A tryptophan, with its broad double ring, sits on a helix of our target, a universal stress protein from Cyanophyceae. Around it lie more aromatic rings, several loops and a helix bearing charged side chains. Against this surface we place a minibinder of 63 residues, two helices joined by a loop.

Here is the target: MYQKILVAIDTSERGKNVFEKALSLAKTNNANLMLLHVLSPEEDNSPLAIPTDFSAPYCDISEVAYKTWQEQWQTFENIGLEVLHSFEKKAKQAEVNVELKQFYGSASRVICKEAKDWQADLIVVGRRGRSGLSEMILGSVSNYVLHHAHCSVLIVQ

And here is the starting binder: NKALEELLEFAEEMKPKFLKHFEDDDDDDDDDEEDEEMKNNYKSHFDQIIDKLKEALKRAEAQ

Modelled complex:
């Protein structure tokens, strides 16, 4: 049925459930699996927010502020790689062919572009959680992917 | 100031990485204004950061 499955992984605890569903499908279909992590500053809890606070009152940008911003990038990148490698181990143990990619950018755009370039026939994404009074059953990333993907999309709740 | 120079280099390295996946030069999908806004927002944010860092570095050199 499916031959090339791309799954979008985040570093949240829900990312494990999304991965496990994609792995199960890859195993039953004898499909190749791509694990994709996107380092996006626009996500609500991203430590990678672009530092627009380097304003004129902060003209003497301290070495500490610079180092903190770079370290946040390195930390988030490393956490994502650790999750990807952990999932790769599980995929190899299940005898599923697996590839890993990590990119910076808009998660929605990167997912669709990488899926197209890799010729995925299924994209697996999770649903974004709700926050406050703004109840979104479907997050902005999964909504964009549904409208722009060249192939089938599975949204894991 | 070496810290300012390193931060400017970092911002200049990161800008193309965030823009990489908007590489379709011809914009064959003209009905997708979301993509164009997304690309322009990233460009504007990084350009503002880079301009402020260049200005701060220029002021530090004038001392």
């Amino acid at each position: 049925m499916y031959q090339k499955i791309l799954v979008a992984i985040d570093t949240s605890e829900r990312g494990k459930n999304v991965f496990e569903k994609a792995l199960s499908l890859a195993k039953t279909n004898n499909a190749n699996l791509m694990l994709l992590h996107v380092l996006s500053p626009e996500e609500d809890n991203s430590p990678l927010a672009i530092p627009t606070d380097f304003s004129a009152p902060y003209c003497d940008i301290s070495e500490v502020a610079y180092k903190t911003w770079q370290e946040q990038w390195q930390t988030f990148e490393n956490i994502g790689l650790e999750v990807l490698h952990s999932f790769e181990k599980k995929a190899k143990q299940a005898e599923v062919n697996v590839e890993l990619k990590q990119f910076y950018g808009s998660a929605s755009r990167v997912i669709c572009k990488e899926a197209k370039d890799w010729q995925a026939d299924l994209i697996v994404v999770g649903r974004r959680g709700r926050s406050g009074l703004s109840e979104m059953i479907l997050g902005s990333v999964s909504n964009y992917v549904l409208h722009h993907a060249h192939c089938s999309v599975l949204i894991v709740q | 100031n070496k810290a300012l120079e390193e931060l400017l280099e970092f911002a200049e390295e990161m800008k193309p990485k965030f823009l990489k996946h908007f590489e379709d030069d011809d914009d064959d999908d003209d009905d997708d204004e979301e993509d164009e806004e997304m690309k322009n927002n990233y460009k504007s944010h990084f350009d503002q950061i880079i301009d402020k860092l260049k200005e701060a570095l220029k002021r530090a050199e004038a001392q």

Nothing here rests on binding measurements; every structure and every effect is a prediction.

Our first variant makes two swaps in the binder, E6Y and Y42T, and is predicted to bind more weakly than the start. The model cannot place it reliably, so we have only the old contacts to go on. Binder Glu6 has no steady partner, whereas Tyr42 lies against the target's Pro41 and Ser106 and hydrogen bonds to its Glu42. Losing that ring is the likelier cause, though the swaps come together.

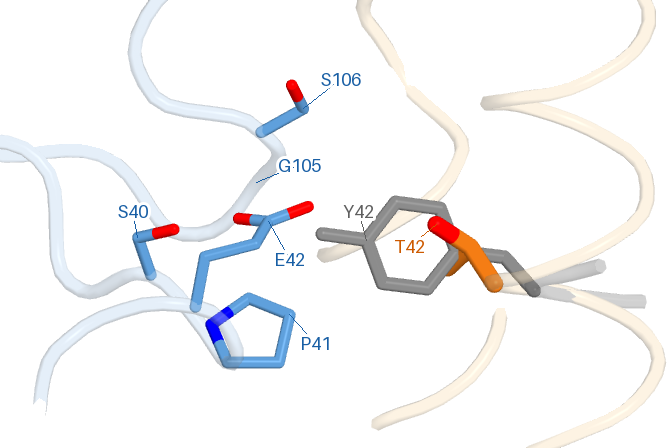
Y42T is shown near Pro41, Glu42 and Ser106, with the old side chain gray, the new one orange and the target's residues blue. Each close-up shows one of several predicted models, with close polar atoms joined by dashes; the description keeps to bonds found in a majority of the models.

Next, M14F with K17Y is predicted to impair binding severely. In the starting binder, Met14 touches the target's Trp73 and Tyr104, and Lys17 leans on that same tyrosine. The variant has no dependable placement. Perhaps rigid rings cannot fit where flexible chains do, but we cannot say which swap is responsible.

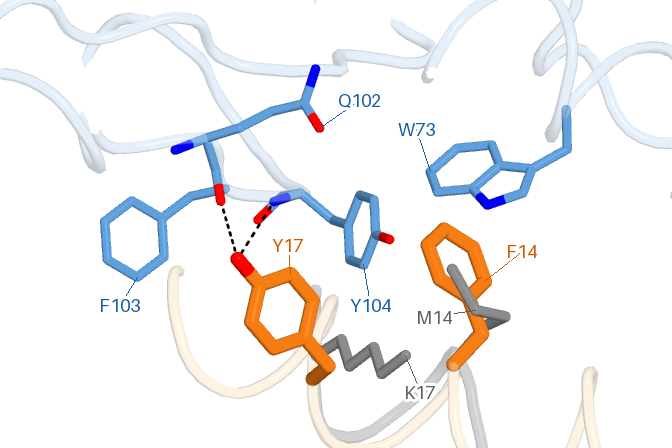
M14F and K17Y appear beside the target's Trp73, Phe103 and Tyr104.

With L4F, predicted binding is about unchanged. Binder Leu4 only grazes the target's Ile61, while phenylalanine rests against its Glu63. Elsewhere, binder Asp35 stops packing against the target's Tyr144. We keep the starting design.

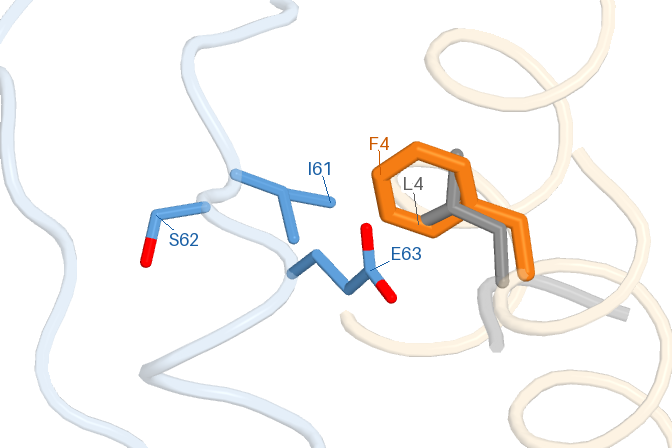
L4F is drawn near the target's Ile61 and Glu63, with the old binder laid onto the new pose.

A56M, on the second helix, is predicted to strengthen binding. Alanine makes no steady contact, but methionine reaches the target's Glu63 and Tyr66. Binder Ile49 also gains Tyr66, and Leu4 takes over from Ala3 against Glu63, although binder His21 loses a backbone hydrogen bond with the target's Arg109. A long, pliable, nonpolar chain plausibly covers surface that alanine cannot reach. This becomes the best design so far.

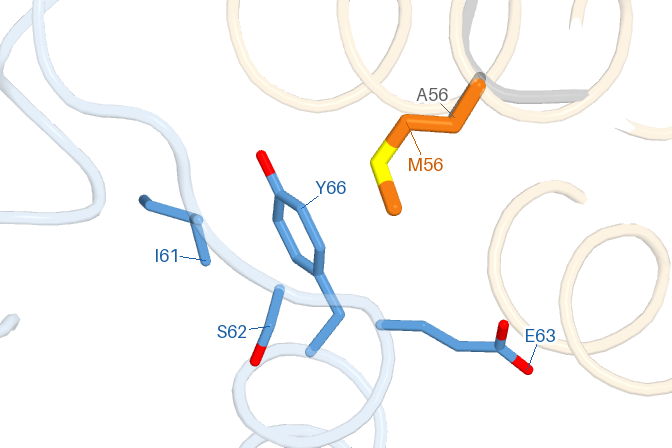
A56M is drawn near the target's Glu63 and Tyr66, with the old binder laid onto the new pose.

Building on it, I49Y is predicted to weaken binding. Binder Ile49 sits against the target's Tyr66 and Trp69. Tyrosine keeps Trp69 but exchanges Tyr66 for the target's Pro51 and Tyr58, and binder Leu4 and Met56 both lose Glu63. Despite gains elsewhere, the compact isoleucine seems to suit these rings better, and it stays.

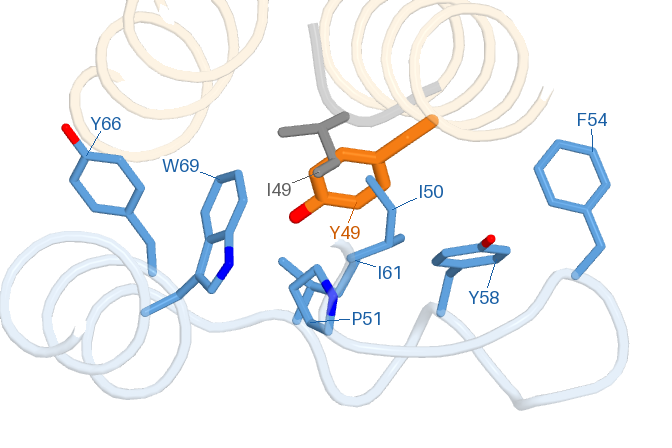
I49Y appears among the target's Pro51, Tyr58, Tyr66 and Trp69.

The variant with A3Y and M14W is far less likely to bind, by the model. Binder Ala3 hardly reaches the target's Glu63, while Met14 nestles against the target's Trp73 and Tyr104. No trustworthy arrangement emerges after the swaps. Crowding at binder position 14 would explain both this result and the one with phenylalanine there, but neither ring is tested alone.

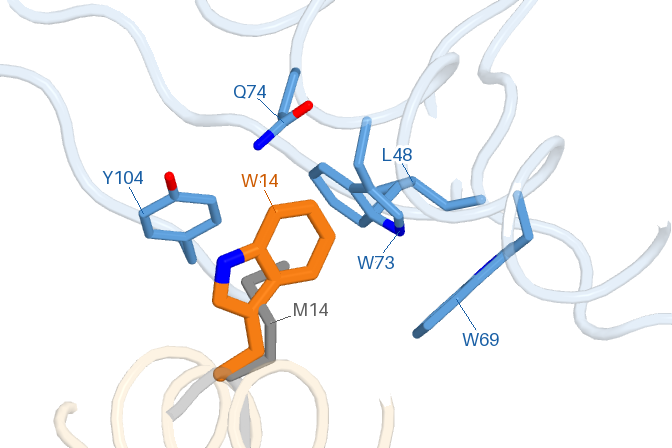
M14W is shown with the target's Trp69, Trp73 and Tyr104.

M38Q leaves predicted binding about where it is. Methionine touches the target's Arg109, whereas the glutamine amide hydrogen bonds to the target's Glu42. Further contacts appear elsewhere without a clear benefit, so methionine remains.

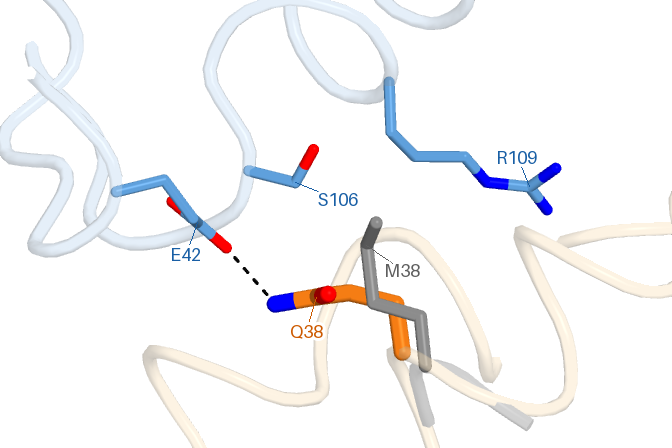
M38Q is shown with the target's Glu42, Ser106 and Arg109.

H45F makes no real difference to predicted binding. Binder His45 meets the target's Ile50 and Phe54; phenylalanine meets its Leu48, Phe54 and Trp69, while binder Phe10 loses the target's Trp73. The more hydrophobic ring apparently just trades one patch of packing for another, and we leave it behind.

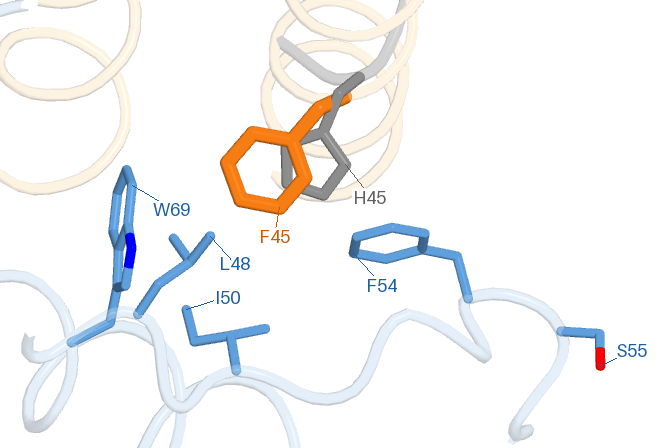
H45F appears among the target's Leu48, Ile50, Phe54 and Trp69.

In the model, A3K scores level with the best design so far. You might expect lysine to pair with the target's Glu63, but like alanine it only brushes it. A new salt bridge from binder Asp24 to the target's Lys113 brings no evident advantage, and the swap is not kept.

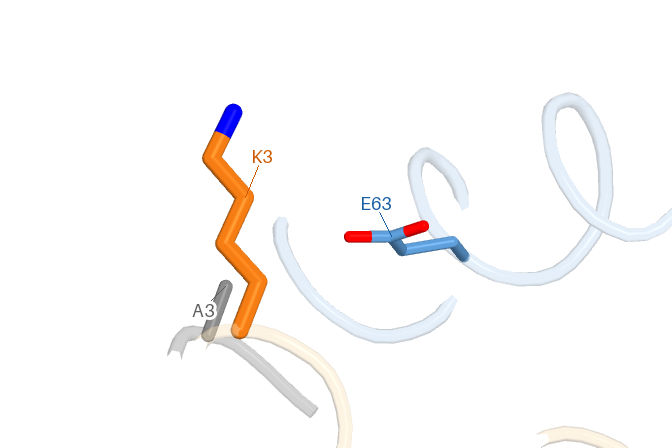
A3K is drawn beside the target's Glu63.

Together, D35Y and K52L are predicted to impair binding. Binder Asp35 forms a salt bridge with the target's Arg109; tyrosine keeps the touch but has no charge to offer. Meanwhile, binder position 52 moves from the target's Tyr66 to its Phe54. Either loss could account for the result.

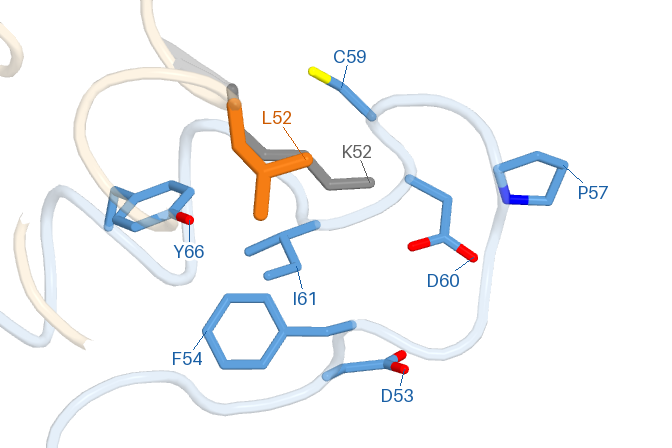
K52L is shown with the target's Phe54, Ile61 and Tyr66.

The H21M variant is predicted to bind more weakly. Binder His21 lies among the target's Phe103, Val110, Lys113 and Glu114, hydrogen bonding to the glutamate. Methionine keeps Val110 but shifts toward the target's Gly105, Ser106 and Arg109. That suggests this niche prefers a flat ring, a hydrogen bond partner, or both.

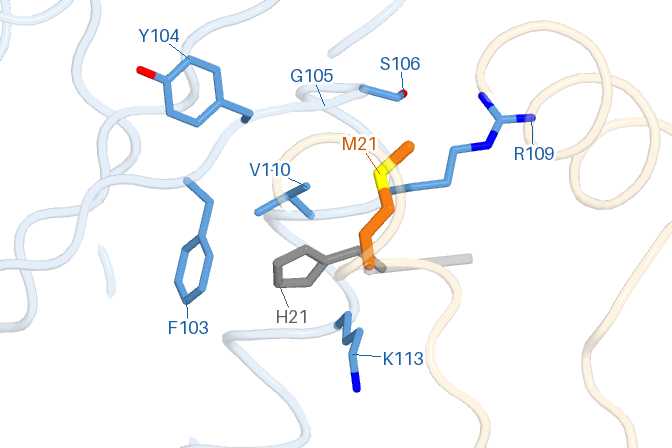
H21M appears near the target's Phe103, Ser106, Arg109 and Val110.

K52H is predicted to improve binding. Lysine simply rests on the target's Tyr66. Histidine both packs against that tyrosine and hydrogen bonds to it, and reaches the target's Tyr58, Cys59 and Ile61 as well. Elsewhere, binder Ala11 gains the target's Trp69 as Phe10 loses Trp73. A small polar ring probably suits a tyrosine, which offers both an aromatic face and a hydroxyl. We carry His52 forward with Met56.

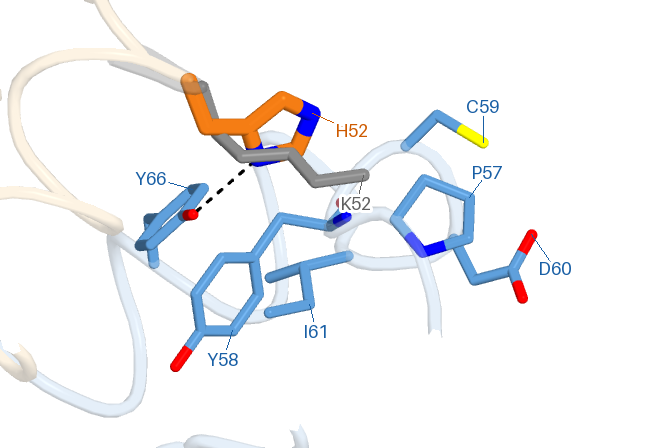
K52H appears among the target's Tyr58, Cys59, Ile61 and Tyr66.

L7K with F10Y scores below that design in the model. Binder position 7 still touches the target's Tyr66, Lys67 and Gln70, and position 10 still touches its Trp69 and Gln70. Both side chains become more polar, but the contacts themselves do not explain the drop.

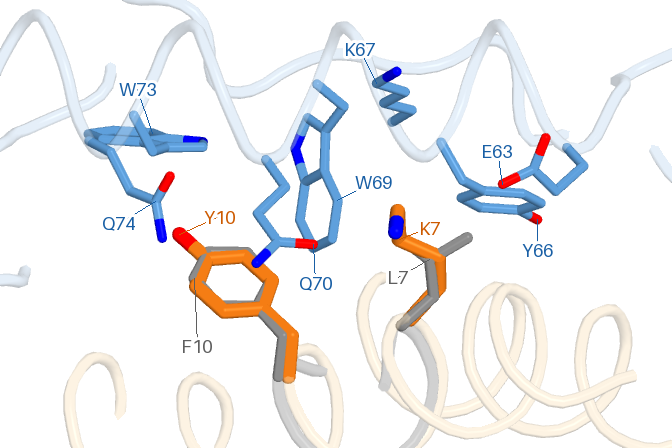
L7K and F10Y are shown along the target's Tyr66, Lys67, Trp69 and Gln70.

Pairing L7R with H21F leaves predicted binding much the same. Arginine gives up the target's Gln70 and forms a salt bridge with its Glu63. Phenylalanine retains the target's Phe103, Val110 and Lys113 but loses the bond to Glu114. A ring may be enough at binder position 21, or the swaps may offset each other. Neither is kept.

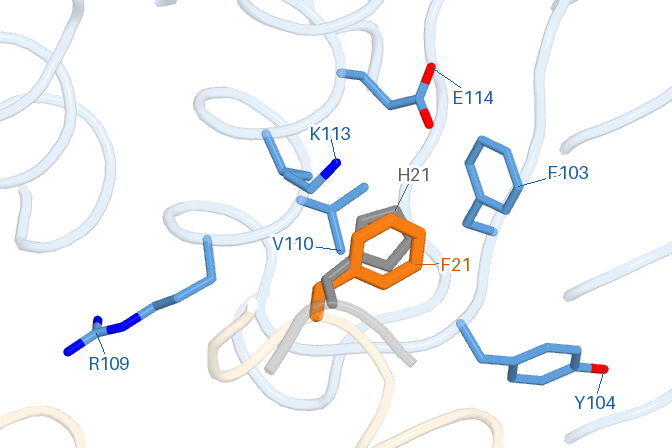
H21F is drawn with the target's Phe103, Val110, Lys113 and Glu114.

The variant carrying K20Y and H45Y is predicted to bind more tightly. Binder Lys20 only skims the target's Phe103, and Tyr20 has no steady contact. Binder His45, in this design, touches the target's Thr52. Tyr45 instead lies against the target's Ile50 and hydrogen bonds to both that residue's backbone and the target's Trp69. Since phenylalanine here was neutral in an earlier design, the hydroxyl is an attractive explanation, though no variant isolates it. Both swaps join the best design so far.

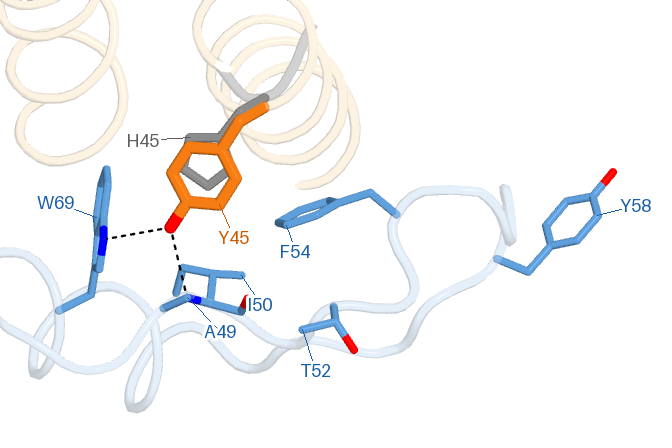
H45Y is drawn with the target's Ile50, Thr52 and Trp69.

Y42K with M56Y is predicted to weaken binding greatly. Beforehand, binder Tyr42 covers the target's Pro41, Gly105 and Ser106, and binder Met56 lies against Glu63 and Tyr66. Afterward, the model finds no convincing way to seat the binder. Losing Tyr42 again accompanies a setback, although a bulky ring at position 56 could also contribute.

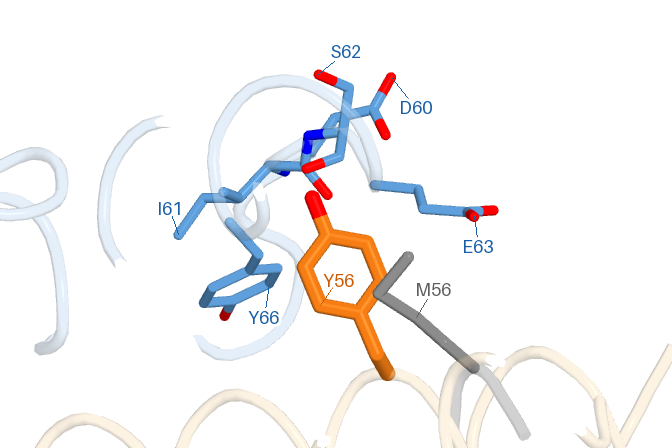
M56Y appears near the target's Glu63 and Tyr66, with the variant laid onto the earlier design's pose.

E9Q and Q48G together are predicted to have little effect. Binder position 9 has no steady partner either way, and glycine gives up most of Gln48's contact with the target's Phe54. That contact seems to matter little. Neither swap is retained.

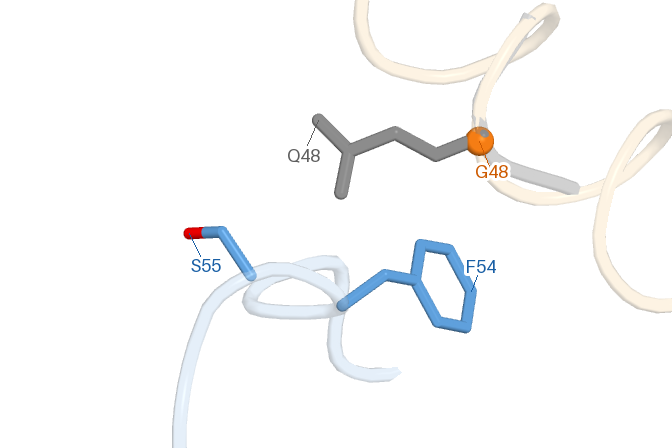
Q48G is shown beside the target's Phe54 and Ser55.

M38Q, now tried on the best design so far, again leaves predicted binding essentially unchanged. Methionine here scarcely reaches the target's Ser106 and Ser108, while glutamine hydrogen bonds to its Glu42 and Ser106. Those bonds may only repay the cost of taking polar groups out of water, and methionine stays.

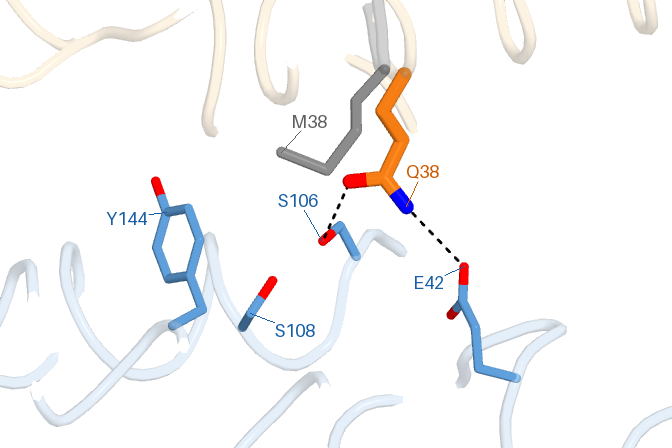
M38Q is shown beside the target's Glu42, Ser106 and Ser108.

The best design overall therefore carries K20Y, H45Y, K52H and A56M, and is predicted to bind far more tightly than the start, with an interface the model is confident in.

Here is its sequence: NKALEELLEFAEEMKPKFLYHFEDDDDDDDDDEEDEEMKNNYKSYFDQIIDHLKEMLKRAEAQ

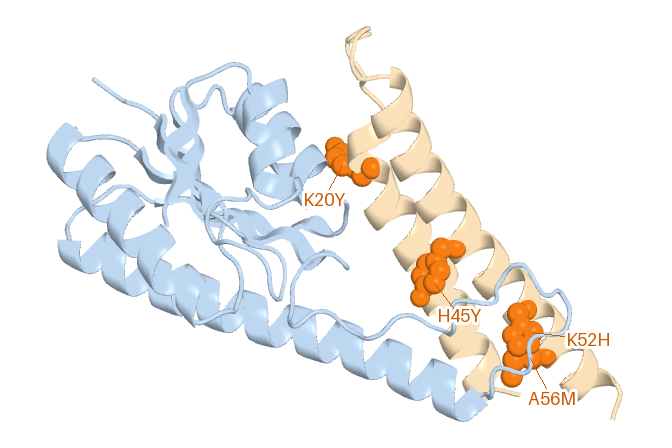
The whole final complex shows the target in pale blue and the binder in pale orange, with side chains that differ from the start as orange spheres.

So what does this target want from a binder? The predictions favor nonpolar cover for its aromatic helix. Binder Leu7, Phe10, Met14 and Phe18 run along the target's Tyr66, Trp69 and Trp73, while a compact Ile49 and a long, flexible Met56 close in from the second helix. They also favor rings that can hydrogen bond: histidine at binder position 52 against the target's Tyr66 and, probably, tyrosine at 45 between the target's Ile50 and Trp69. Farther along, they support keeping a ring at binder position 21 and, on the evidence of paired swaps, Tyr42 over the target's Pro41 and Asp35 opposite its Arg109.

The predictions argue against tyrosine at binder position 49 and methionine at 21. Less certainly, because the swaps come in pairs, they disfavor large rings at 14 and lysine at 7 combined with tyrosine at 10. The single swaps at binder positions 3, 4 and 38 bring no predicted gain, even when they add contacts.